Biochemist: The site on the lambda phage tail tube protein N-terminal domain-containing protein mixes aromatic side chains, exposed glycine backbone and charged residues. How does a minibinder cover the greasy parts while satisfying the polar ones?

The target is: MSKSRSVGTVLNINSKKVGALKSIGGLELSADTVDVSDLGNSTGYREFLQGFKDAGEIALSGFYDGEDEGQAEVYTLLESGEIVACSIVFPAAIGKTWSFKAVVTKFATSADLDDAITFEASLKVSGKPTLAATESNPSQNTGG

The starting binder is: SPEYLGLTEEQFQTVMMFRFLALYNEMLARLESGEITEEEFYRYMFRFPPYFEEMLAAVRRRQ

A model of the two together, with the target as the first chain:
């Protein structure tokens, strides 16, 4: 059995999978702001809004692959400035996909001494993201 | 509590996406370190939608 979390997270940009990703990051949040405390208290709302003020960019990092269509698309979109459809498909055990629009604001490569070439990129989110169950072979999971 | 009513639907969904991503990355790191089990990891990720619906309802009441 492959580990569901290590193989399942896929970023698609303009209908192309971005390969060789190590990390899809976002706004840094403390564990306290994402815990399961009861909703409706004003403290939780305030911390929620503080995290939101810095939202808007998704950070990508991974290993550069000059033949990857997704990475090439990220570079092309940086140059064009187009807003495109994107999705983040989470592992099957989670069964969720975030769909959103974004513009590429950064693409950079880095070569460390004798190590593999890495890349970093940033996506600025535009419009309203949506969360849905991942559509491929529904697992009949009753959880929302 | 009315405090969530300061968000539009667009703002709310954007924050929920980033909180989902932040939760995922944090729980993944804890799973890889052995700090939590796969069952705990799944439980955290699976519970996210209940918070989402509750917060969305609060935003709707303001609009």
């Amino acid at each position: 059995m492959s580990k569901s979390r290590s193989v399942g997270t896929v970023l698609n940009i303009n209908s192309k999978k971005v390969g060789a990703l190590k990390s899809i990051g976002g706004l840094e949040l403390s564990a306290d702001t994402v815990d399961v405390s009861d909703l409706g208290n004003s403290t939780g709302y305030r911390e929620f809004l503080q995290g939101f003020k810095d939202a808007g960019e998704i950070a990508l990092s991974g290993f550069y692959d000059g033949e990857d269509e997704g990475q090439a698309e990220v570079y092309t979109l940086l140059e064009s400035g187009e807003i495109v459809a994107c999705s983040i498909v989470f592992p099957a055990a989670i069964g969720k996909t975030w769909s959103f629009k974004a513009v590429v604001t950064k693409f950079a490569t880095s070569a460390d001494l004798d190590d593999a070439i890495t890349f970093e990129a940033s996506l600025k989110v535009s419009g309203k993201p949506t969360l849905a169950a991942t559509e491929s072979n529904p697992s009949q999971n009753t959880g929302g | 509590s009315p405090e969530y009513l300061g968000l539009t639907e667009e703002q709310f969904q954007t924050v929920m996406m980033f909180r989902f991503l932040a939760l995922y990355n944090e729980m993944l790191a804890r799973l890889e370190s052995g700090e939590i089990t796969e069952e705990e990891f799944y439980r955290y990720m699976f519970r996210f939608p209940p918070y989402f619906e509750e917060m969305l309802a609060a935003v709707r009441r303001r609009q």

Structural biologist: All the structures and binding effects here are computed, and none has been checked by experiment. Each binder mutant is compared with the parent, the best design so far.

Biochemist: Take M17→W/A22→V. M17 lies against target W98, F100, V125 and P129, and A22 against target L29.

Structural biologist: The calculation disfavors it and finds no reliable pose. Both side chains grow, so crowding is plausible at either site.

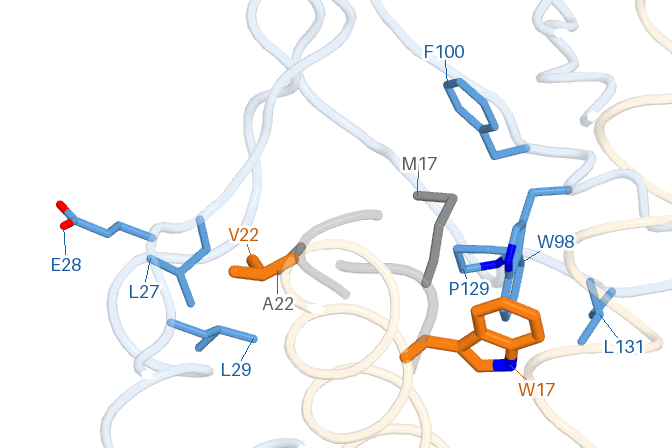
M17→W/A22→V laid onto the parent's pose near target L29, W98 and F100, with old side chains gray, new ones orange and target residues blue. The close-ups each come from a single predicted structure, whose polar contacts are dashed; only those that persist from model to model count as bonds in the text.

Biochemist: What about Y4→S/M17→I? That changes the same methionine, plus a loop tyrosine touching target Y45.

Structural biologist: It is strongly disfavored, with no dependable placement. Serine removes a ring, and branched isoleucine may fit poorly where flexible methionine lies.

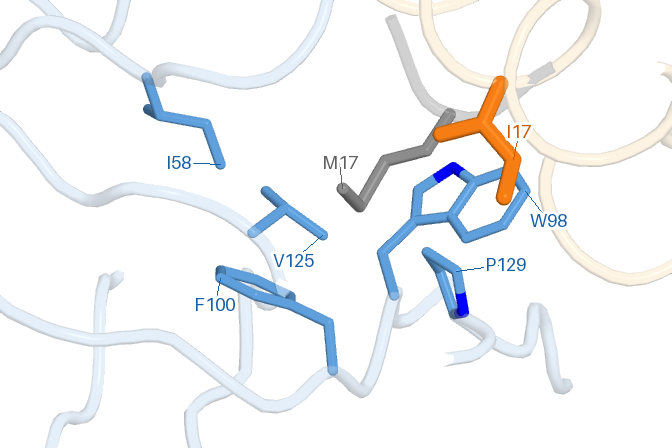
M17→I overlaid on the parent's pose near target I58, W98 and V125.

Biochemist: And Y4→K/L21→W? Y4 meets target Y45, while L21, in the first helix, meets target I24 and G25.

Structural biologist: Also strongly disfavored, and its pose is uncertain. Tryptophan may be too large so near the target's backbone, though losing Y4 could contribute.

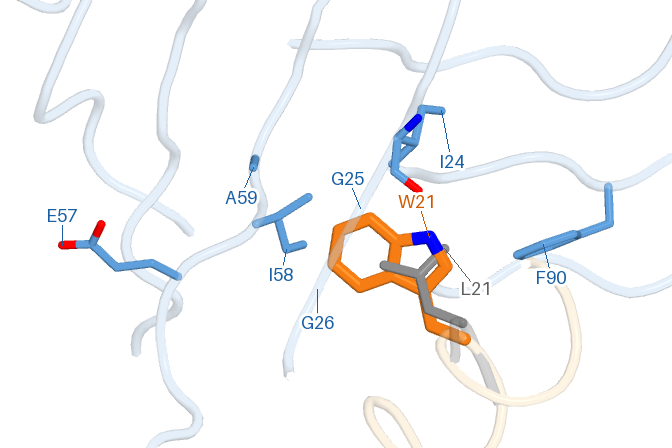
L21→W overlaid on the parent's pose near target I24, G25 and I58.

Biochemist: L7→H/M55→F? Loop residue L7 touches target F48 and L49; M55, in the second helix, touches target L39 and F48.

Structural biologist: This pair is disfavored and cannot be placed confidently. Polar histidine or rigid phenylalanine may suit those greasy neighbors less well.

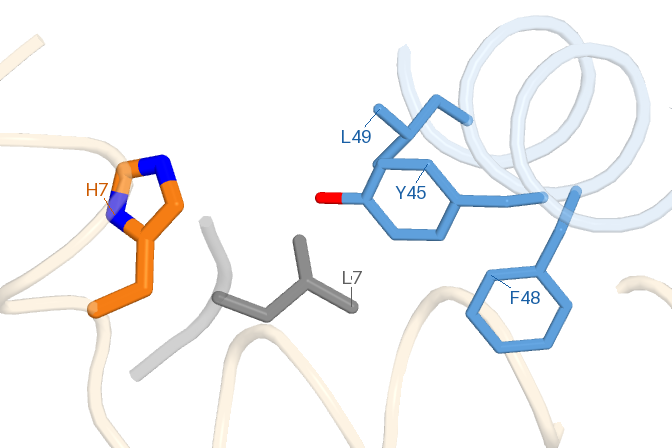
L7→H overlaid on the parent's pose near target Y45, F48 and L49.

Biochemist: F18→M/F41→I? F18 covers target G26, G56, E57, I58 and V125, and F41 meets target I94.

Structural biologist: The calculation strongly disfavors it, leaving the pose unresolved. A flat ring probably suits the glycine-rich strands, but two rings go at once.

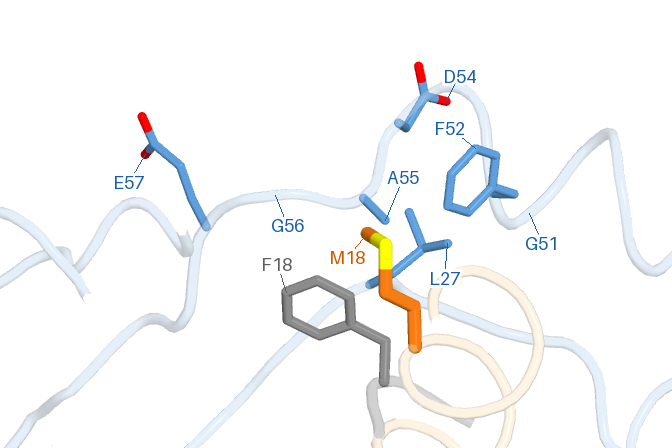
F18→M overlaid on the parent's pose near target F52, G56 and E57.

Biochemist: F46→L/M55→R? In the second helix, F46 has no consistent partner, while M55 touches target L39 and F48.

Structural biologist: This is favored and becomes the parent. The binder shifts, L46 meets target I94, and R55 only grazes target L39. The new hydrophobic contact may help, though neither mutation is tested alone.

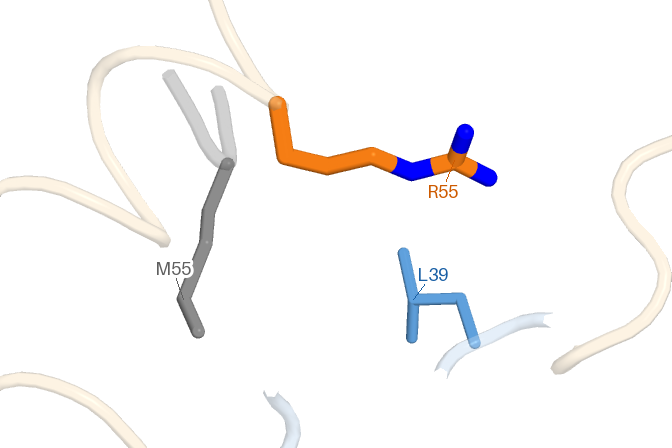
M55→R near target L39, with the old binder laid onto the new pose.

Biochemist: F20→H/L31→E? F20 sits against target F90 and W98, and L31 makes no steady contact.

Structural biologist: It is strongly disfavored, without a trustworthy pose. Histidine is probably too polar for that aromatic patch.

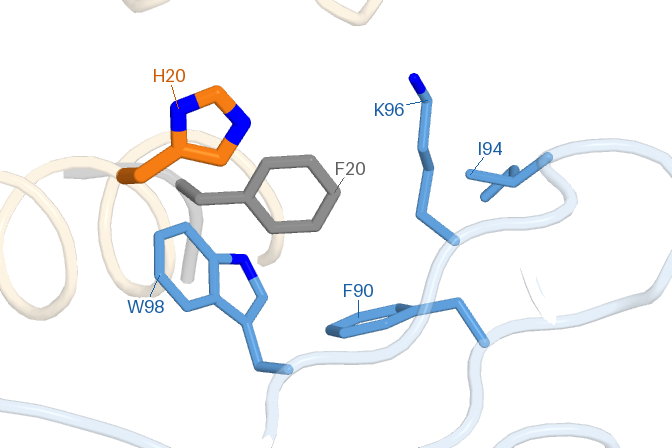
F20→H overlaid on the parent's pose near target F90 and W98.

Biochemist: M17→W/F18→S? M17 lies among target I58, W98 and F100, while F18 spans the glycine-rich strands and target F52.

Structural biologist: The calculation disfavors this heavily, and no clear pose emerges. Enlarging one side chain while shrinking its neighbor could create both crowding and a cavity.

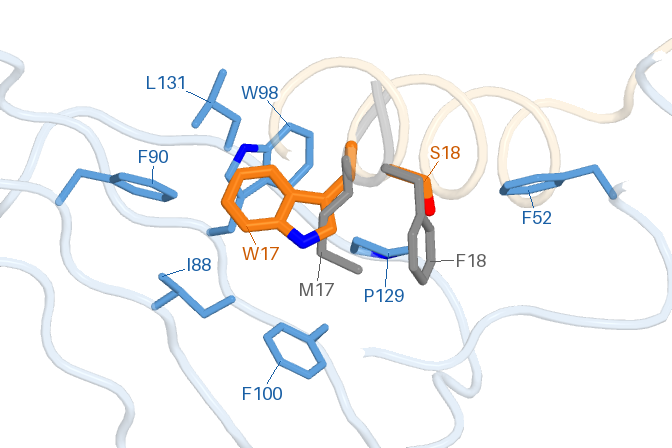
M17→W/F18→S overlaid on the parent's pose near target F52, W98 and F100.

Biochemist: F20→Q/Y24→Q? Both rings touch target F90; F20 also meets target W98, while Y24 meets target I94 and hydrogen-bonds to T9.

Structural biologist: Strongly disfavored, with no reliable placement. Glutamine can hydrogen-bond, but presumably cannot replace the rings' broad nonpolar faces.

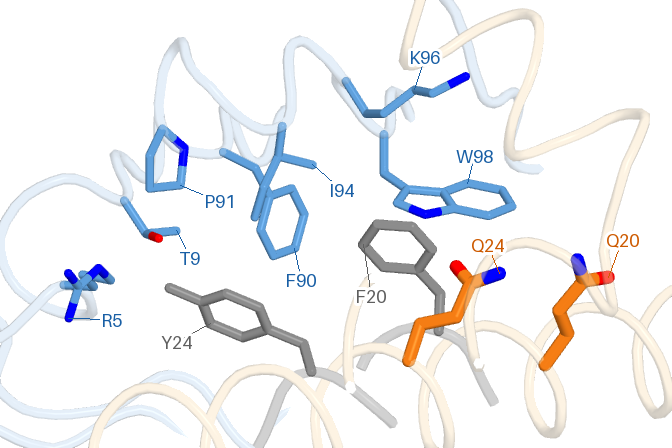
F20→Q/Y24→Q overlaid on the parent's pose near target T9, F90 and W98.

Biochemist: T14→I/Y24→E? That alters the same tyrosine, along with a threonine touching target F52 and P129.

Structural biologist: It too is strongly disfavored and lacks a convincing pose. Burying a carboxylate beside target F90 and I94 is the likelier cost.

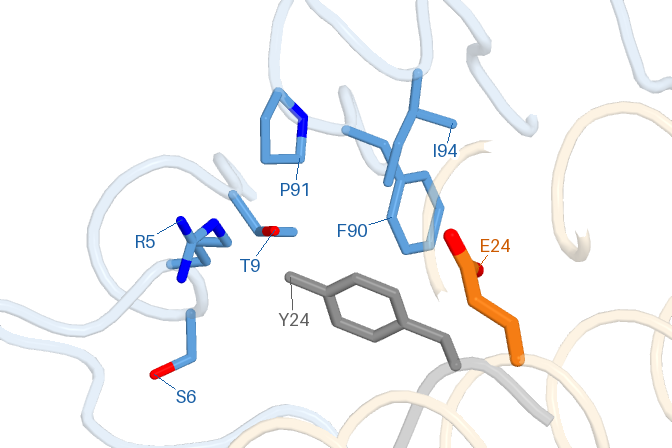
Y24→E overlaid on the parent's pose near target T9, F90 and I94.

Biochemist: V15→W/L28→G? V15 contacts target F48 and F52, and L28 contacts target S6.

Structural biologist: The calculation is about neutral, so the parent stays. W15 keeps both partners, G28 brushes target R5, and binder Y24 gains contact with that arginine. Position 15 apparently has room to spare.

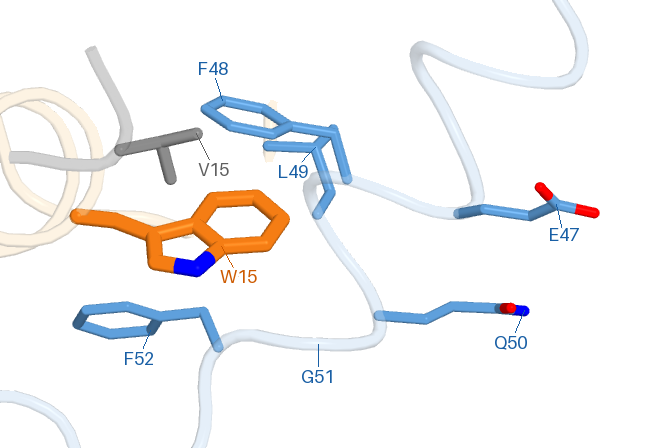
V15→W beside target F48, L49 and F52.

Biochemist: Y24→I/F48→S? Y24 engages target T9, F90 and I94; the binder's own F48 just reaches target W98.

Structural biologist: This is strongly disfavored, its placement uncertain. Isoleucine has neither ring nor hydroxyl. Every Y24 replacement fares badly, suggesting tyrosine matters, although each comes with another mutation.

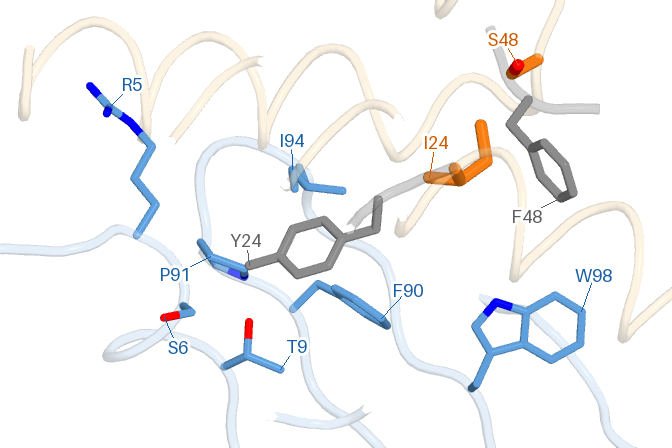
Y24→I/F48→S overlaid on the parent's pose near target T9, F90 and W98.

Biochemist: L7→I/F20→W? In this parent L7 has no steady partner, and F20 touches target F90 and W98.

Structural biologist: The calculation strongly disfavors it and gives no dependable pose. Taken with histidine and glutamine, tryptophan suggests that position 20 is sensitive to size as well as polarity.

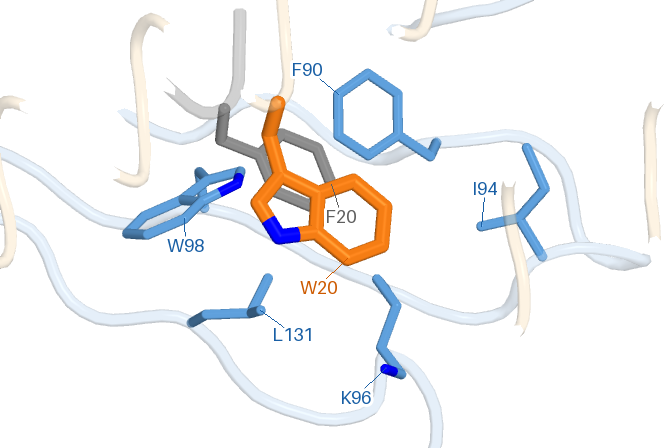
F20→W near target F90, K96 and W98.

Biochemist: L31→E/Y42→D? L31 has no regular contact, while Y42, in the second helix, rests on target A93 and I94.

Structural biologist: It is strongly favored and becomes the parent. The pose shifts: E31 remains unengaged, D42 skims target A93, binder E3 gains a salt bridge to target R46, and binder Y4 meets target Y45. That repositioning may explain the gain. E31's presence here also points to H20 as the earlier liability.

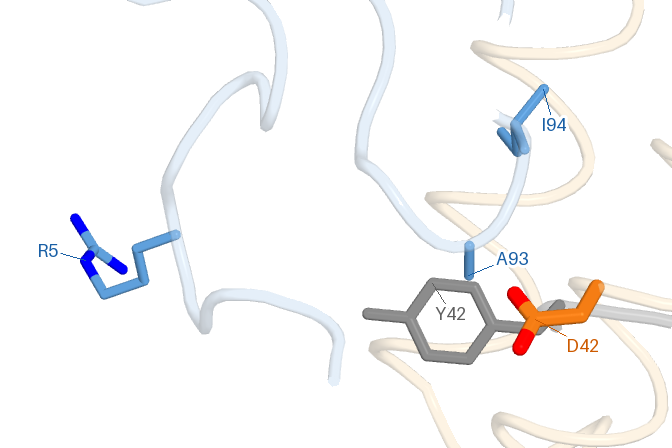
Y42→D near target R5, A93 and I94.

Biochemist: T14→I/P49→I? T14 touches target F52 and P129, and P49 touches target K96.

Structural biologist: The calculation favors it, so both mutations carry forward. The isoleucines keep those partners, and binder L28 gains target S6. A greasier position 14 could help, as could removing proline from the second helix. The result also implicates E24 in the earlier I14 mutant.

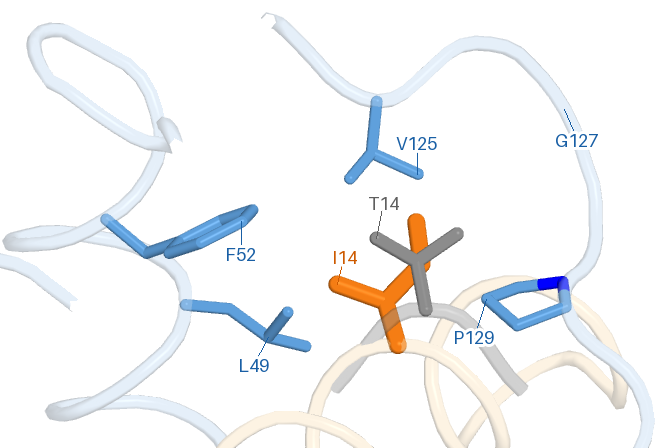
T14→I beside target F52, V125 and P129.

Biochemist: F12→S/E53→N? F12 leans on target Y45, and E53 has no consistent contact.

Structural biologist: That is strongly disfavored. S12 loses the contact, N53 grazes target K96 and L131, and binder E3 lets go of target Y45 and R46. The ring may help hold the binder's N-terminal region in place.

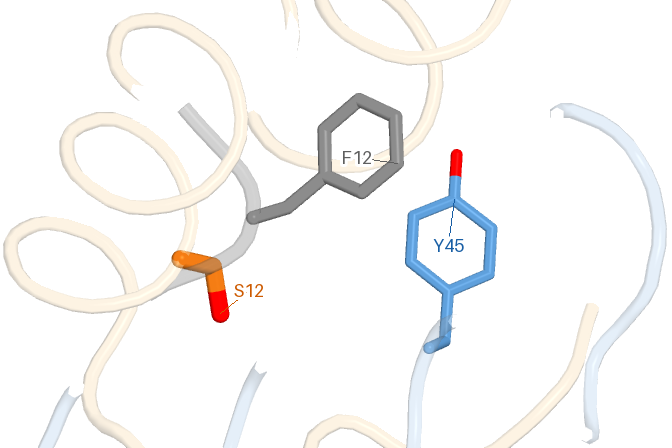
F12→S beside target Y45.

Biochemist: E3→W/I14→G? Loop residue E3 hydrogen-bonds to the backbone of target G44, Y45 and R46; I14 touches target F52 and P129.

Structural biologist: It comes out about level, and the parent stays. W3 barely reaches target Q50, and G14 target P129. As the pose shifts, binder Y4 and L7 lose contacts, but F18 gains target A55, L21 gains target I88, and R19 hydrogen-bonds to target L49's backbone. Those gains may offset the losses.

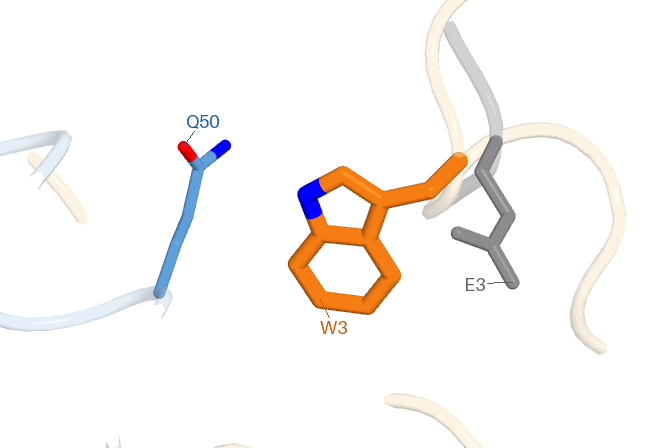
E3→W near target Q50, with the old binder laid onto the new pose.

Biochemist: E10→P/Y51→I? E10 touches target G127 and K128. Y51 lies on target L39 and G40, hydrogen-bonding to target Y45 and the L39 backbone.

Structural biologist: The calculation has no real preference, so the parent is kept. P10 retains target K128 and I51 target L39. Binder A22 loses target L29, but M16 meets target Y45 and R55 hydrogen-bonds to target N41's backbone, perhaps compensating for the missing hydroxyl.

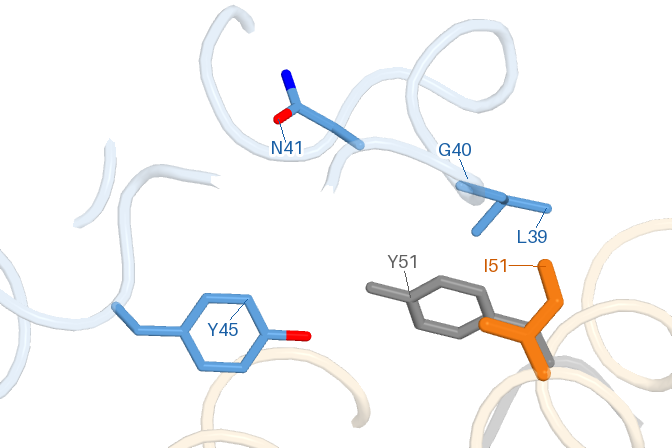
Y51→I near target L39, G40, N41 and Y45.

Biochemist: Which design is best overall?

Structural biologist: The one carrying T14→I/L31→E/Y42→D/F46→L/P49→I/M55→R, which is strongly favored over the start and has a confidently predicted interface.

Its sequence is: SPEYLGLTEEQFQIVMMFRFLALYNEMLAREESGEITEEEFDRYMLRFIPYFEERLAAVRRRQ

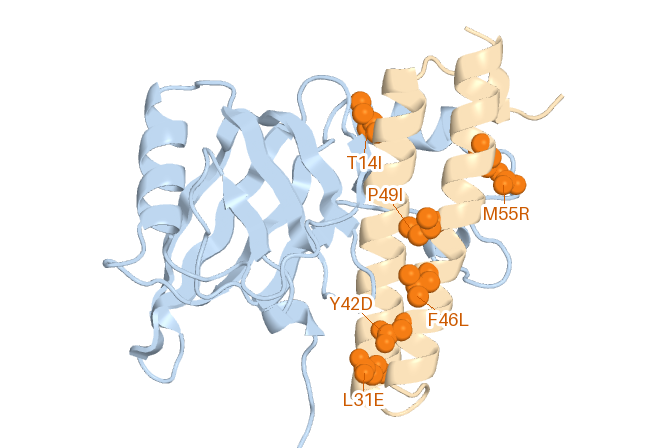
The whole final complex, with the target pale blue, the binder pale orange and side chains that differ from the start as orange spheres.

Biochemist: So what does this target want from a binder?

Structural biologist: The predictions favor a closely fitted hydrophobic face on the first helix: flexible M17 against target W98 and F100, flat F18 over the glycine-rich strands, F20 against target F90 and W98, and Y24 offering both a ring and a hydrogen bond to target T9. They also favor keeping leucine at 21 and the F12 ring on target Y45.

On the second helix, the preferred design has aliphatic L46 and I49 against target I94 and K96, and acidic E38 and D42 forming salt bridges with target R5. Binder positions 3, 10, 14, 15, 28 and 51 appear more forgiving. Paired mutations make single assignments tentative, but the predictions argue against tryptophan at 17, 20 or 21, isoleucine at 17, polar replacements at 20, and removing the rings at 12, 18 or 24.